Designing a minibinder against a Streptomyces magnesium chelatase domain-containing protein

The target is a magnesium chelatase domain-containing protein from Streptomyces, possibly a single domain of it: MVRASGESTAVIHATISPGLDSFTIDGVSHERETRDRIRAAIVNGGYDWPNGHVTVTVETVTGRALDSTHDLAIACAILGAAGHYRPNALANVVFIGELGLDGRVRPVADVNEAARSAIASPWTTALIADGDLSAIDVAGIGIYGVENLHQAVLTLQTFDRANS

We start from this 71-residue minibinder: SSPPFDLLRQLQEGVRAVYKAKTKEEIEELEKTFKKLEKKLKKVAPELSDDLSKWIKSIIERSVARIEAKQ

This is the structural model for those sequences.
């Protein structure tokens, strides 16, 4: 389970099951465009696409489901399901970012509103685009900027070790 | 040694301070702090420390250029 924020908030589940290779995303407006963008970002970000059936469910909690709003969260959910870090790395993390086809993390429209909407506890940690670091002005939580998916994965692997 | 989570948080706070710095002297002080934190992080998360060092260097270069352009 992965928490996401942007113009809406969502909970994202990703599973990888045995079978013929396939990729589905439920809960987004433009499923094919979102699938193509996420796959491209992962592969061009330097990761093998997982073997098997990749299933993603986007559960919008507040606001409206939008196409690119939760790209970073979706990619990190898939990479977690692929075994790059254990689920405990994601505890208390909220993801706020979109993805370019090259795997760079792109800023959102209003990072401050996204961060405030996602605070669930004093232990909330926000992983955001490095391009939003100059604008973010939310106190009392961990703020972690990342340039691309690789940096996000390395950061989450560090969280995994710290939570063990 | 310090937990990697706390070291990473301090590095990120430093990066935010570079973005907001108004003088080169402020950035020079932050560079001293980065050197210490990166050394500690390298012991526990060497690949992340190397990646962050490259990123931080780029941010510092851009921020110094920004400050110099303001006159």
């Amino acid at each position: 389970m992965v928490r996401a924020s942007g113009e809406s908030t969502a909970v994202i589940h990703a599973t990888i099951s045995p079978g013929l290779d396939s990729f589905t995303i439920d809960g987004v407006s433009h499923e094919r465009e979102t699938r193509d963008r996420i796959r491209a970002a992962i592969v061009n970000g330097g990761y093998d696409w997982p073997n098997g059936h990749v299933t993603v469910t986007v559960e919008t909690v507040t606001g409206r489901a939008l196409d690119s709003t939760h790209d970073l969260a979706i990619a990190c959910a898939i990479l977690g399901a692929a075994g790059h870090y254990r689920p405990n790395a994601l505890a208390n993390v909220v993801f706020i970012g979109e993805l370019g086809l090259d795997g760079r993390v792109r800023p959102v429209a209003d990072v401050n509103e996204a961060a405030r909407s996602a605070i669930a506890s004093p232990w909330t940690t926000a992983l955001i685009a490095d391009g939003d670091l100059s604008a973010i002005d939310v106190a009392g939580i961990g703020i972690y900027g990342v340039e691309n998916l690789h940096q996000a994965v390395l950061t989450l692997q560090t969280f995994d070790r710290a939570n063990s | 040694s310090s937990p990697p989570f706390d070291l990473l948080r301090q590095l990120q706070e430093g990066v935010r301070a570079v973005y907001k710095a108004k003088t080169k002297e402020e950035i020079e002080e932050l560079e001293k702090t980065f050197k210490k934190l990166e050394k500690k992080l390298k012991k526990v998360a060497p690949e992340l420390s190397d990646d962050l060092s490259k990123w931080i260097k780029s941010i510092i270069e851009r921020s110094v250029a920004r400050i110099e352009a303001k006159q």

All the structures here are computed, so take every effect on binding as a prediction rather than a measurement.

1. We begin with R9K/E13K/R62K. The binder's R9 grazes the target's Y144, while its E13 and R62 have no steady partner. With these replacements in place, the binder appears in the model to underperform the parent sequence, meaning the best design so far, which stays unless a mutant beats it. No reliable pose emerges, and such sparse contacts do not explain the drop.

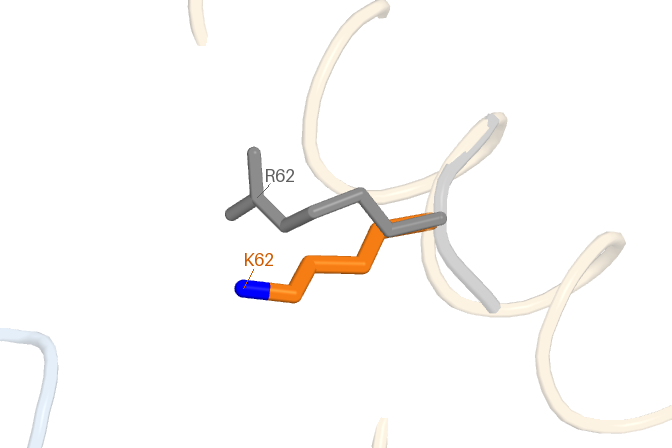
R62K is overlaid on the parent's pose, with the old side chain gray and the new one orange; target residues, blue in the close-ups, are too distant to be drawn here. Throughout, dashed lines are the polar contacts of just the one model drawn; a bond that most other predictions lack is treated as absent in the text.

2. Next is R9K/S53L, pairing the same lysine near the target's Y144 with a replacement for S53, a helix 3 serine without lasting target contact. If the binder takes on both, its predicted engagement with the target will likely be severely impaired. The model cannot place it confidently, and we cannot tell which replacement is responsible.

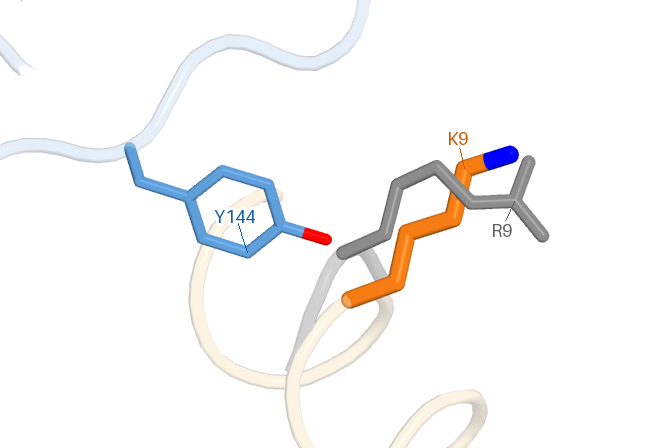
R9K is shown beside the target's Y144.

3. P4F acts alone, at the start of binder helix 1, where the proline just brushes the target's T158. For this mutant, the computed affinity declines sharply, and the pose is uncertain. Perhaps a large ring does not fit at this edge, or the helix needs the proline's rigidity at its start.

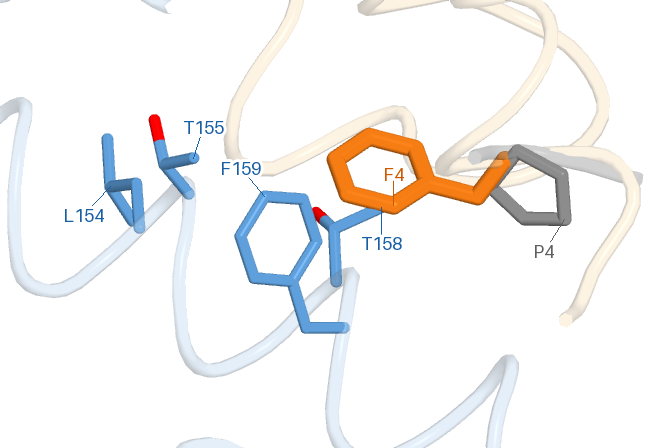
P4F is overlaid on the parent's pose near target residues L154, T155, T158 and F159.

4. Now consider E38K/W55Y. The binder's E38 makes no steady target contact. Its W55 hydrogen-bonds to the target's D130 and lies against D130, L133, G145, E147 and Q151. Per the model, the pair probably lowers affinity a great deal, leaving no trustworthy pose. In this setting, a smaller ring may fail to cover the surface that tryptophan does, although the charge reversal could also contribute.

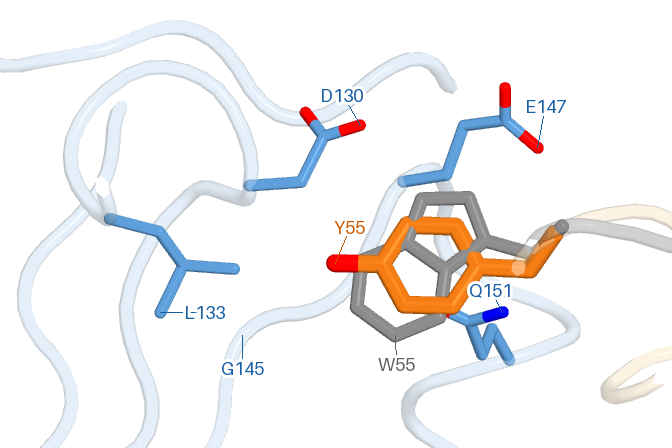
W55Y is overlaid on the parent's pose among target residues D130, L133, G145, E147 and Q151.

5. E47Q/W55Y combines that tyrosine with a neutral amide in place of E47, which rests on the target's L154 from the end of binder helix 2. The modeled interaction between the target and this mutant suffers badly. With no dependable pose and both contact residues changed, we cannot divide the blame.

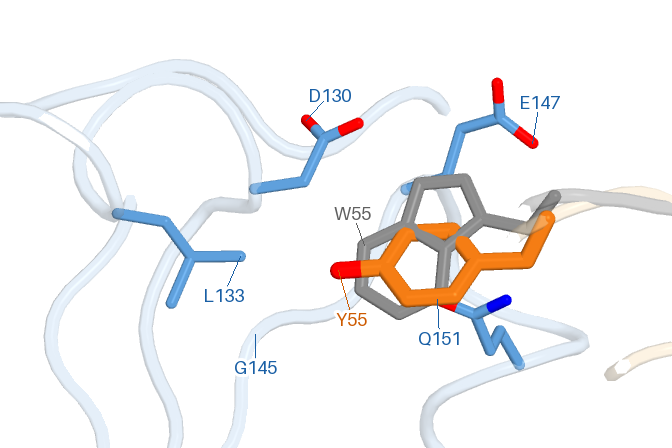
W55Y, from the E47Q/W55Y mutant, is overlaid on the parent's pose near the target's D130, L133, G145, E147 and Q151.

6. K40I/E47Q/W55Y takes those same replacements and adds one at K40, a helix 2 lysine with no regular partner on the target. Incorporating all three is expected to reduce affinity greatly, and again the placement is unresolved. An isoleucine away from the interface does not seem to compensate for the changes within it.

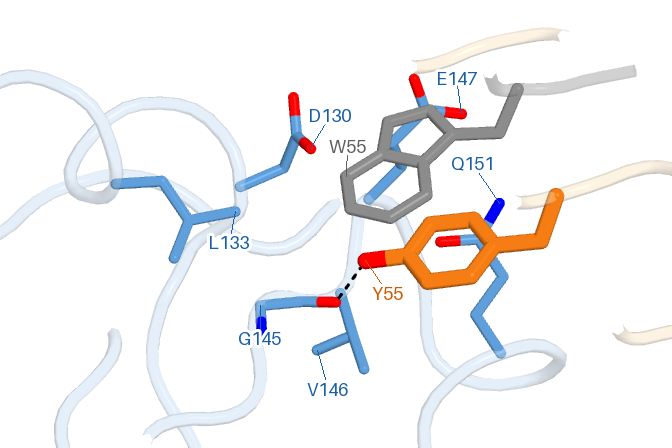
W55Y is shown with the target's D130, L133, G145, V146, E147 and Q151.

7. E47N changes only the binder glutamate that leans on the target's L154. With it in place, the binder is predicted to fall far short of the parent sequence, with no convincing pose. Asparagine is both shorter and uncharged. Since the glutamine mutants also fared poorly, the charge may matter, though those carried other replacements.

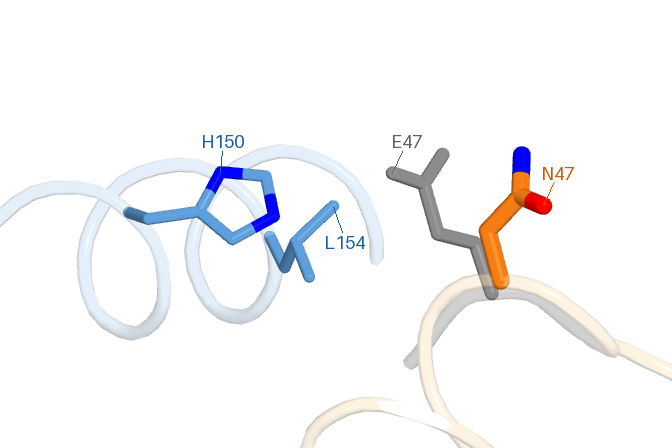
E47N is shown next to the target's H150 and L154.

8. We turn to R16E/A45G. On binder helix 1, R16 lies against the target's L133 and hydrogen-bonds to the backbone of I136; on helix 2, A45 only skims T158 and R161. If the binder takes on this pair, its computed engagement will likely be much weakened. No clear pose results. Glutamate cannot donate a hydrogen bond to a backbone carbonyl as arginine can, and glycine may loosen the helix.

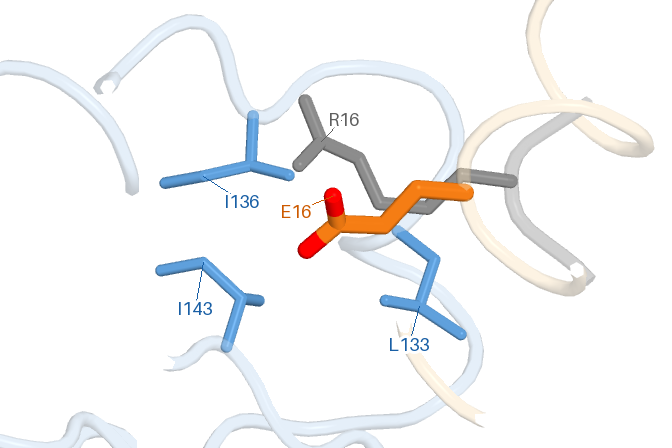
R16E is shown with target residues L133, I136 and I143.

9. In Q12R/W55V, the binder's Q12 is the residue that sits on the target's Y144 and G145 and hydrogen-bonds to the G145 backbone, while W55 covers the patch around L133 and Q151. For this mutant, predicted affinity drops steeply, and the model settles on no pose. Valine probably leaves much of that patch bare, and arginine may be too long for the glutamine's place.

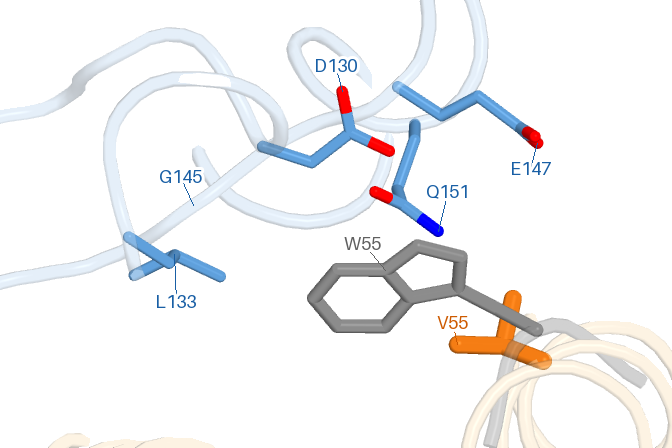
W55V is overlaid on the parent's pose among the target's D130, L133, G145, E147 and Q151.

10. F5L/R16W/K20R works along binder helix 1. F5 nestles against the target's Y144 and F159, R16 meets L133 and the I136 backbone, and K20 is in faint contact with I136. Per the model, the combination probably costs a large amount of affinity. The pose is unreliable, but lost aromatic packing at position 5 and a rigid ring replacing the flexible donor at 16 are both plausible causes.

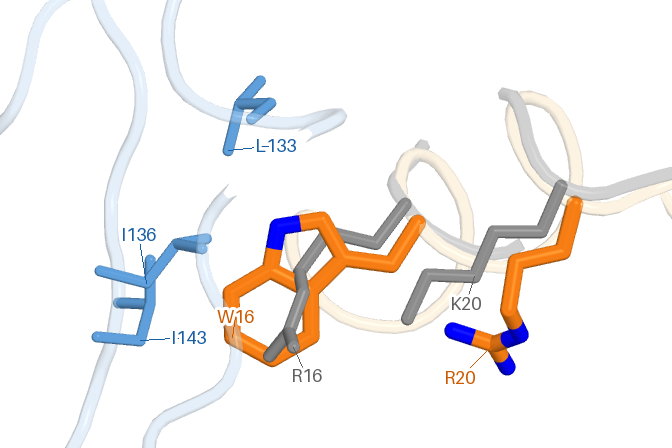
R16W and K20R are overlaid on the parent's pose near the target's L133, I136 and I143.

11. D51E/L52Q/W55Y reworks one face of binder helix 3. D51 hydrogen-bonds to the target's Q151 and touches L154, L52 leans on Q151, and W55 hydrogen-bonds to D130 within its broad patch. The predicted interaction benefits greatly, and this mutant becomes the parent sequence. E51 and Q52 both lie against L154, with Q52 hydrogen-bonding to its backbone. Y55 bonds to the backbone of G145 and rests on Q151 and L154. Elsewhere, the binder's R62 gains a salt bridge with E147, while F5 leaves Y144, R16 leaves L133 and E47 leaves L154. Helix 3 seems to have reseated. Since W55Y fared poorly in every mutant that kept D51 and L52, the tyrosine probably depends on its neighbors.

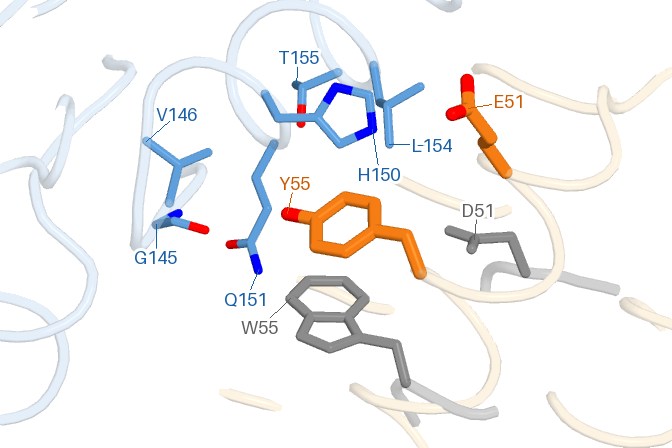
W55Y and D51E are shown with the old binder laid onto the new pose, near target residues G145, V146, H150, Q151, L154 and T155.

12. E51D returns the binder's position 51 to aspartate, replacing a glutamate that rests on the target's L154. Incorporating it is predicted to boost affinity, and we carry it forward. D51 keeps L154 and now also touches H150 and hydrogen-bonds to it, presumably because the shorter chain positions its carboxylate better. So the previous gain did not require the glutamate.

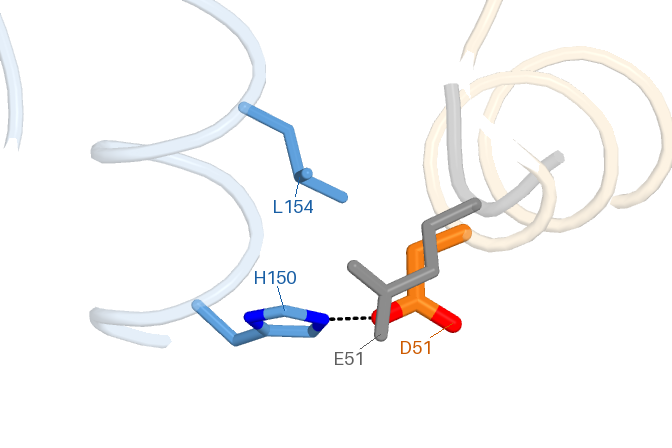
E51D is shown beside the target's H150 and L154.

13. Next comes Q12N/Y19F/Q52R. The binder's Q12 touches the target's Y144 and bonds to the G145 backbone, Y19 lies over L133 and S134, and Q52 bonds to the L154 backbone. With these in place, the modeled binder appears to trail the parent sequence by a wide margin and has no secure pose. A shorter amide at 12 or a longer chain at 52 might miss its backbone partner, and the effect of losing the tyrosine hydroxyl is not separable.

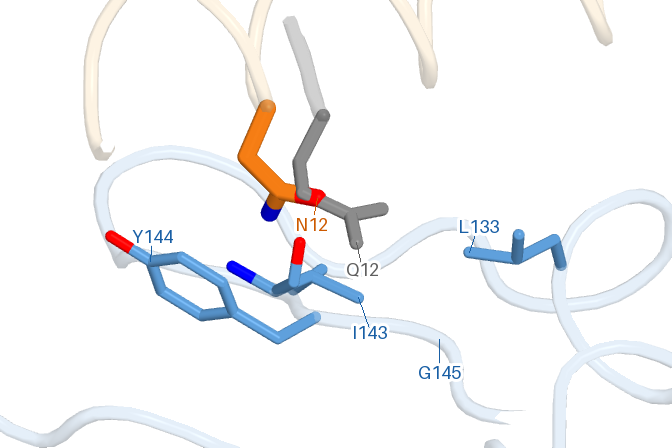
Q12N is overlaid on the parent's pose near the target's L133, I143, Y144 and G145.

14. V15L/Q52F enlarges the binder's V15, which lightly touches the target's L133, and puts a ring where Q52 meets L154 and its backbone. If the binder takes on both, its predicted engagement will likely be heavily impaired. The placement is doubtful. Phenylalanine cannot make the glutamine's hydrogen bond, and either bulkier side chain could crowd the interface.

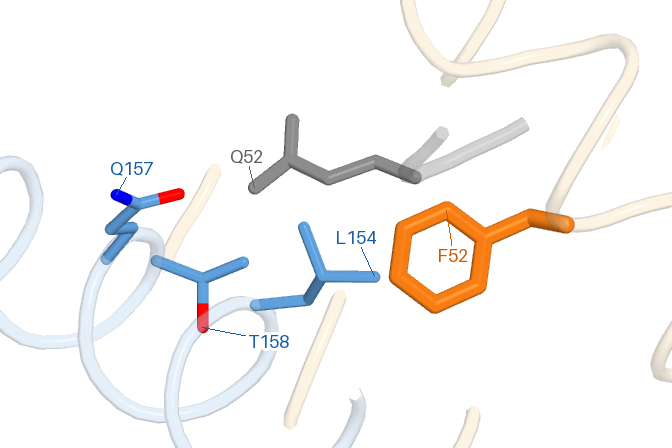
Q52F is overlaid on the parent's pose near the target's L154, Q157 and T158.

15. In Y19W/D51K/R62Q, the binder's Y19 covers the target's L133 and S134, D51 hydrogen-bonds to H150, and R62 forms salt bridges with D130 and E147. For this mutant, computed affinity declines markedly, without a credible pose. Reversing the charge beside the histidine and removing the charge that faces the acids could each hurt, as could the larger ring.

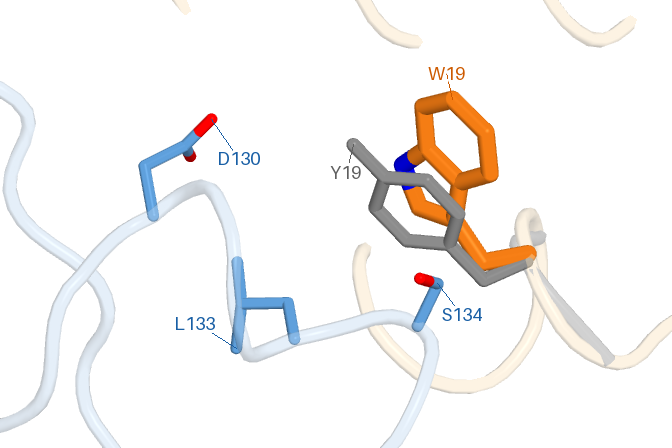
Y19W is overlaid on the parent's pose beside the target's D130, L133 and S134.

16. R9K/R62K replaces the binder arginine that grazes the target's Y144 and the one that pairs with D130 and E147. Per the model, this probably boosts affinity, and the mutant becomes the parent sequence. K9 still only brushes Y144, and K62 keeps the E147 salt bridge but not the one with D130. The binder's L8 gains T158, while Q12 gains G142 and moves its backbone hydrogen bond from G145 to I143. Helix 1 may be settling better, though neither lysine can be credited alone. Both appeared in our first mutant, but alongside E13K and the original helix 3.

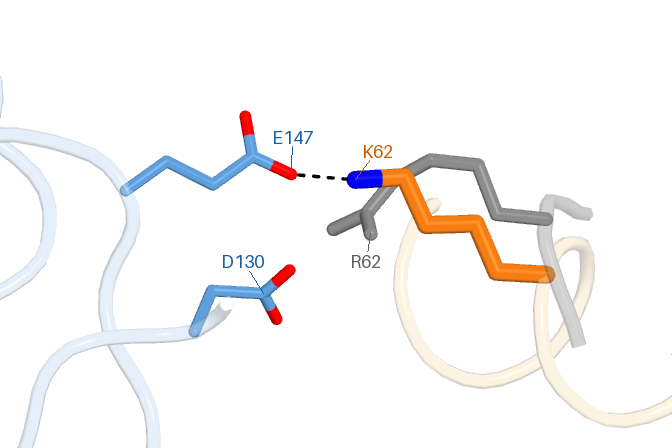
R62K is shown with the target's D130 and E147.

17. S2T adds a methyl group in the binder's N-terminal loop, where the serine has only glancing contact with the target's T158, R161 and A162. The predicted interaction is essentially unaffected, so we keep the parent sequence. T2 brushes only T158, suggesting that this position contributes little.

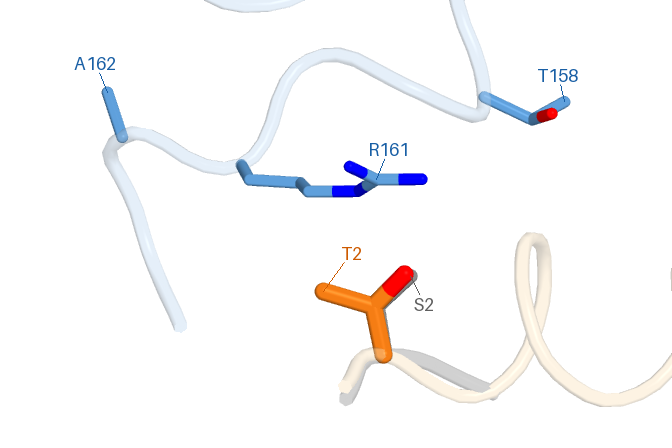
S2T is shown near target residues T158, R161 and A162.

18. Q52L/Y55W restores the starting residues at these helix 3 positions. The binder's Q52 bonds to the target's L154 backbone, and Y55 bonds to the G145 backbone and T155 while lying against Q151 and L154. Incorporating the pair is expected to reduce affinity drastically, and no firm pose remains. Leucine has no side-chain hydrogen bond to offer, and tryptophan lacks the hydroxyl. This supports the importance of Q52 and Y55 together, without separating their roles.

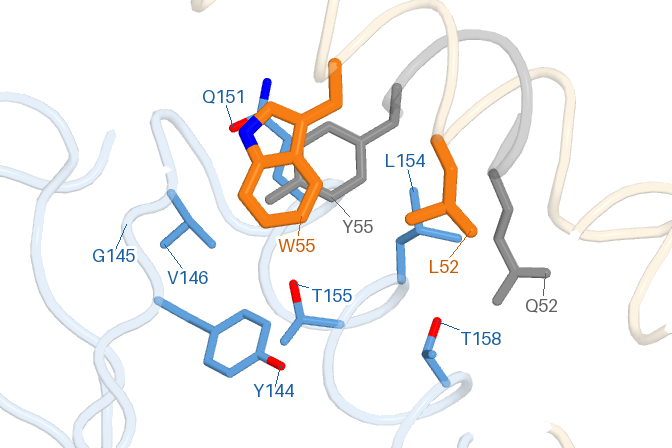
Y55W and Q52L are shown among the target's Y144, G145, V146, Q151, L154, T155 and T158.

The best design is mutant 16, which differs from the start by R9K/L52Q/W55Y/R62K. It is predicted to bind far better than the start, with a confidently modeled interface: SSPPFDLLKQLQEGVRAVYKAKTKEEIEELEKTFKKLEKKLKKVAPELSDDQSKYIKSIIEKSVARIEAKQ

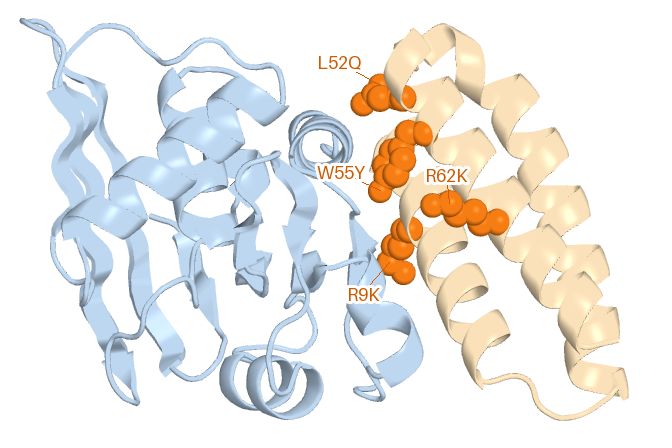
The final complex has the target in pale blue and the binder in pale orange, with side chains that differ from the start as orange spheres.

So what does this target want? On binder helix 3, the predictions favor polar side chains that both pack and hydrogen-bond. Glutamine at 52 reaches the target's L154 backbone, and tyrosine at 55 links the G145 backbone with T155; they are best kept as a pair. At 51, aspartate is preferred to glutamate and engages H150. At 62, a positive charge faces E147, with lysine favored when accompanied by K9.

On helix 1, the favored design keeps hydrophobic F5 against the target's F159 and A162, L8 against Y144, T155 and T158, and aromatic Y19 over L133 and S134. Hydrogen-bonding side chains meet the target's exposed backbone: Q12 at I143, and R16 at V138 and I141. None of these was changed alone, so their individual worth is inferred.

The predictions argue against phenylalanine at binder position 4 and asparagine at 47, where the final glutamate bonds to the target's R161 through its own backbone. More tentatively, since these came in combinations, they disfavor hydrophobic residues or arginine at 52, valine at 55, tyrosine at 55 without Q52, and charge reversal at 16 or 51.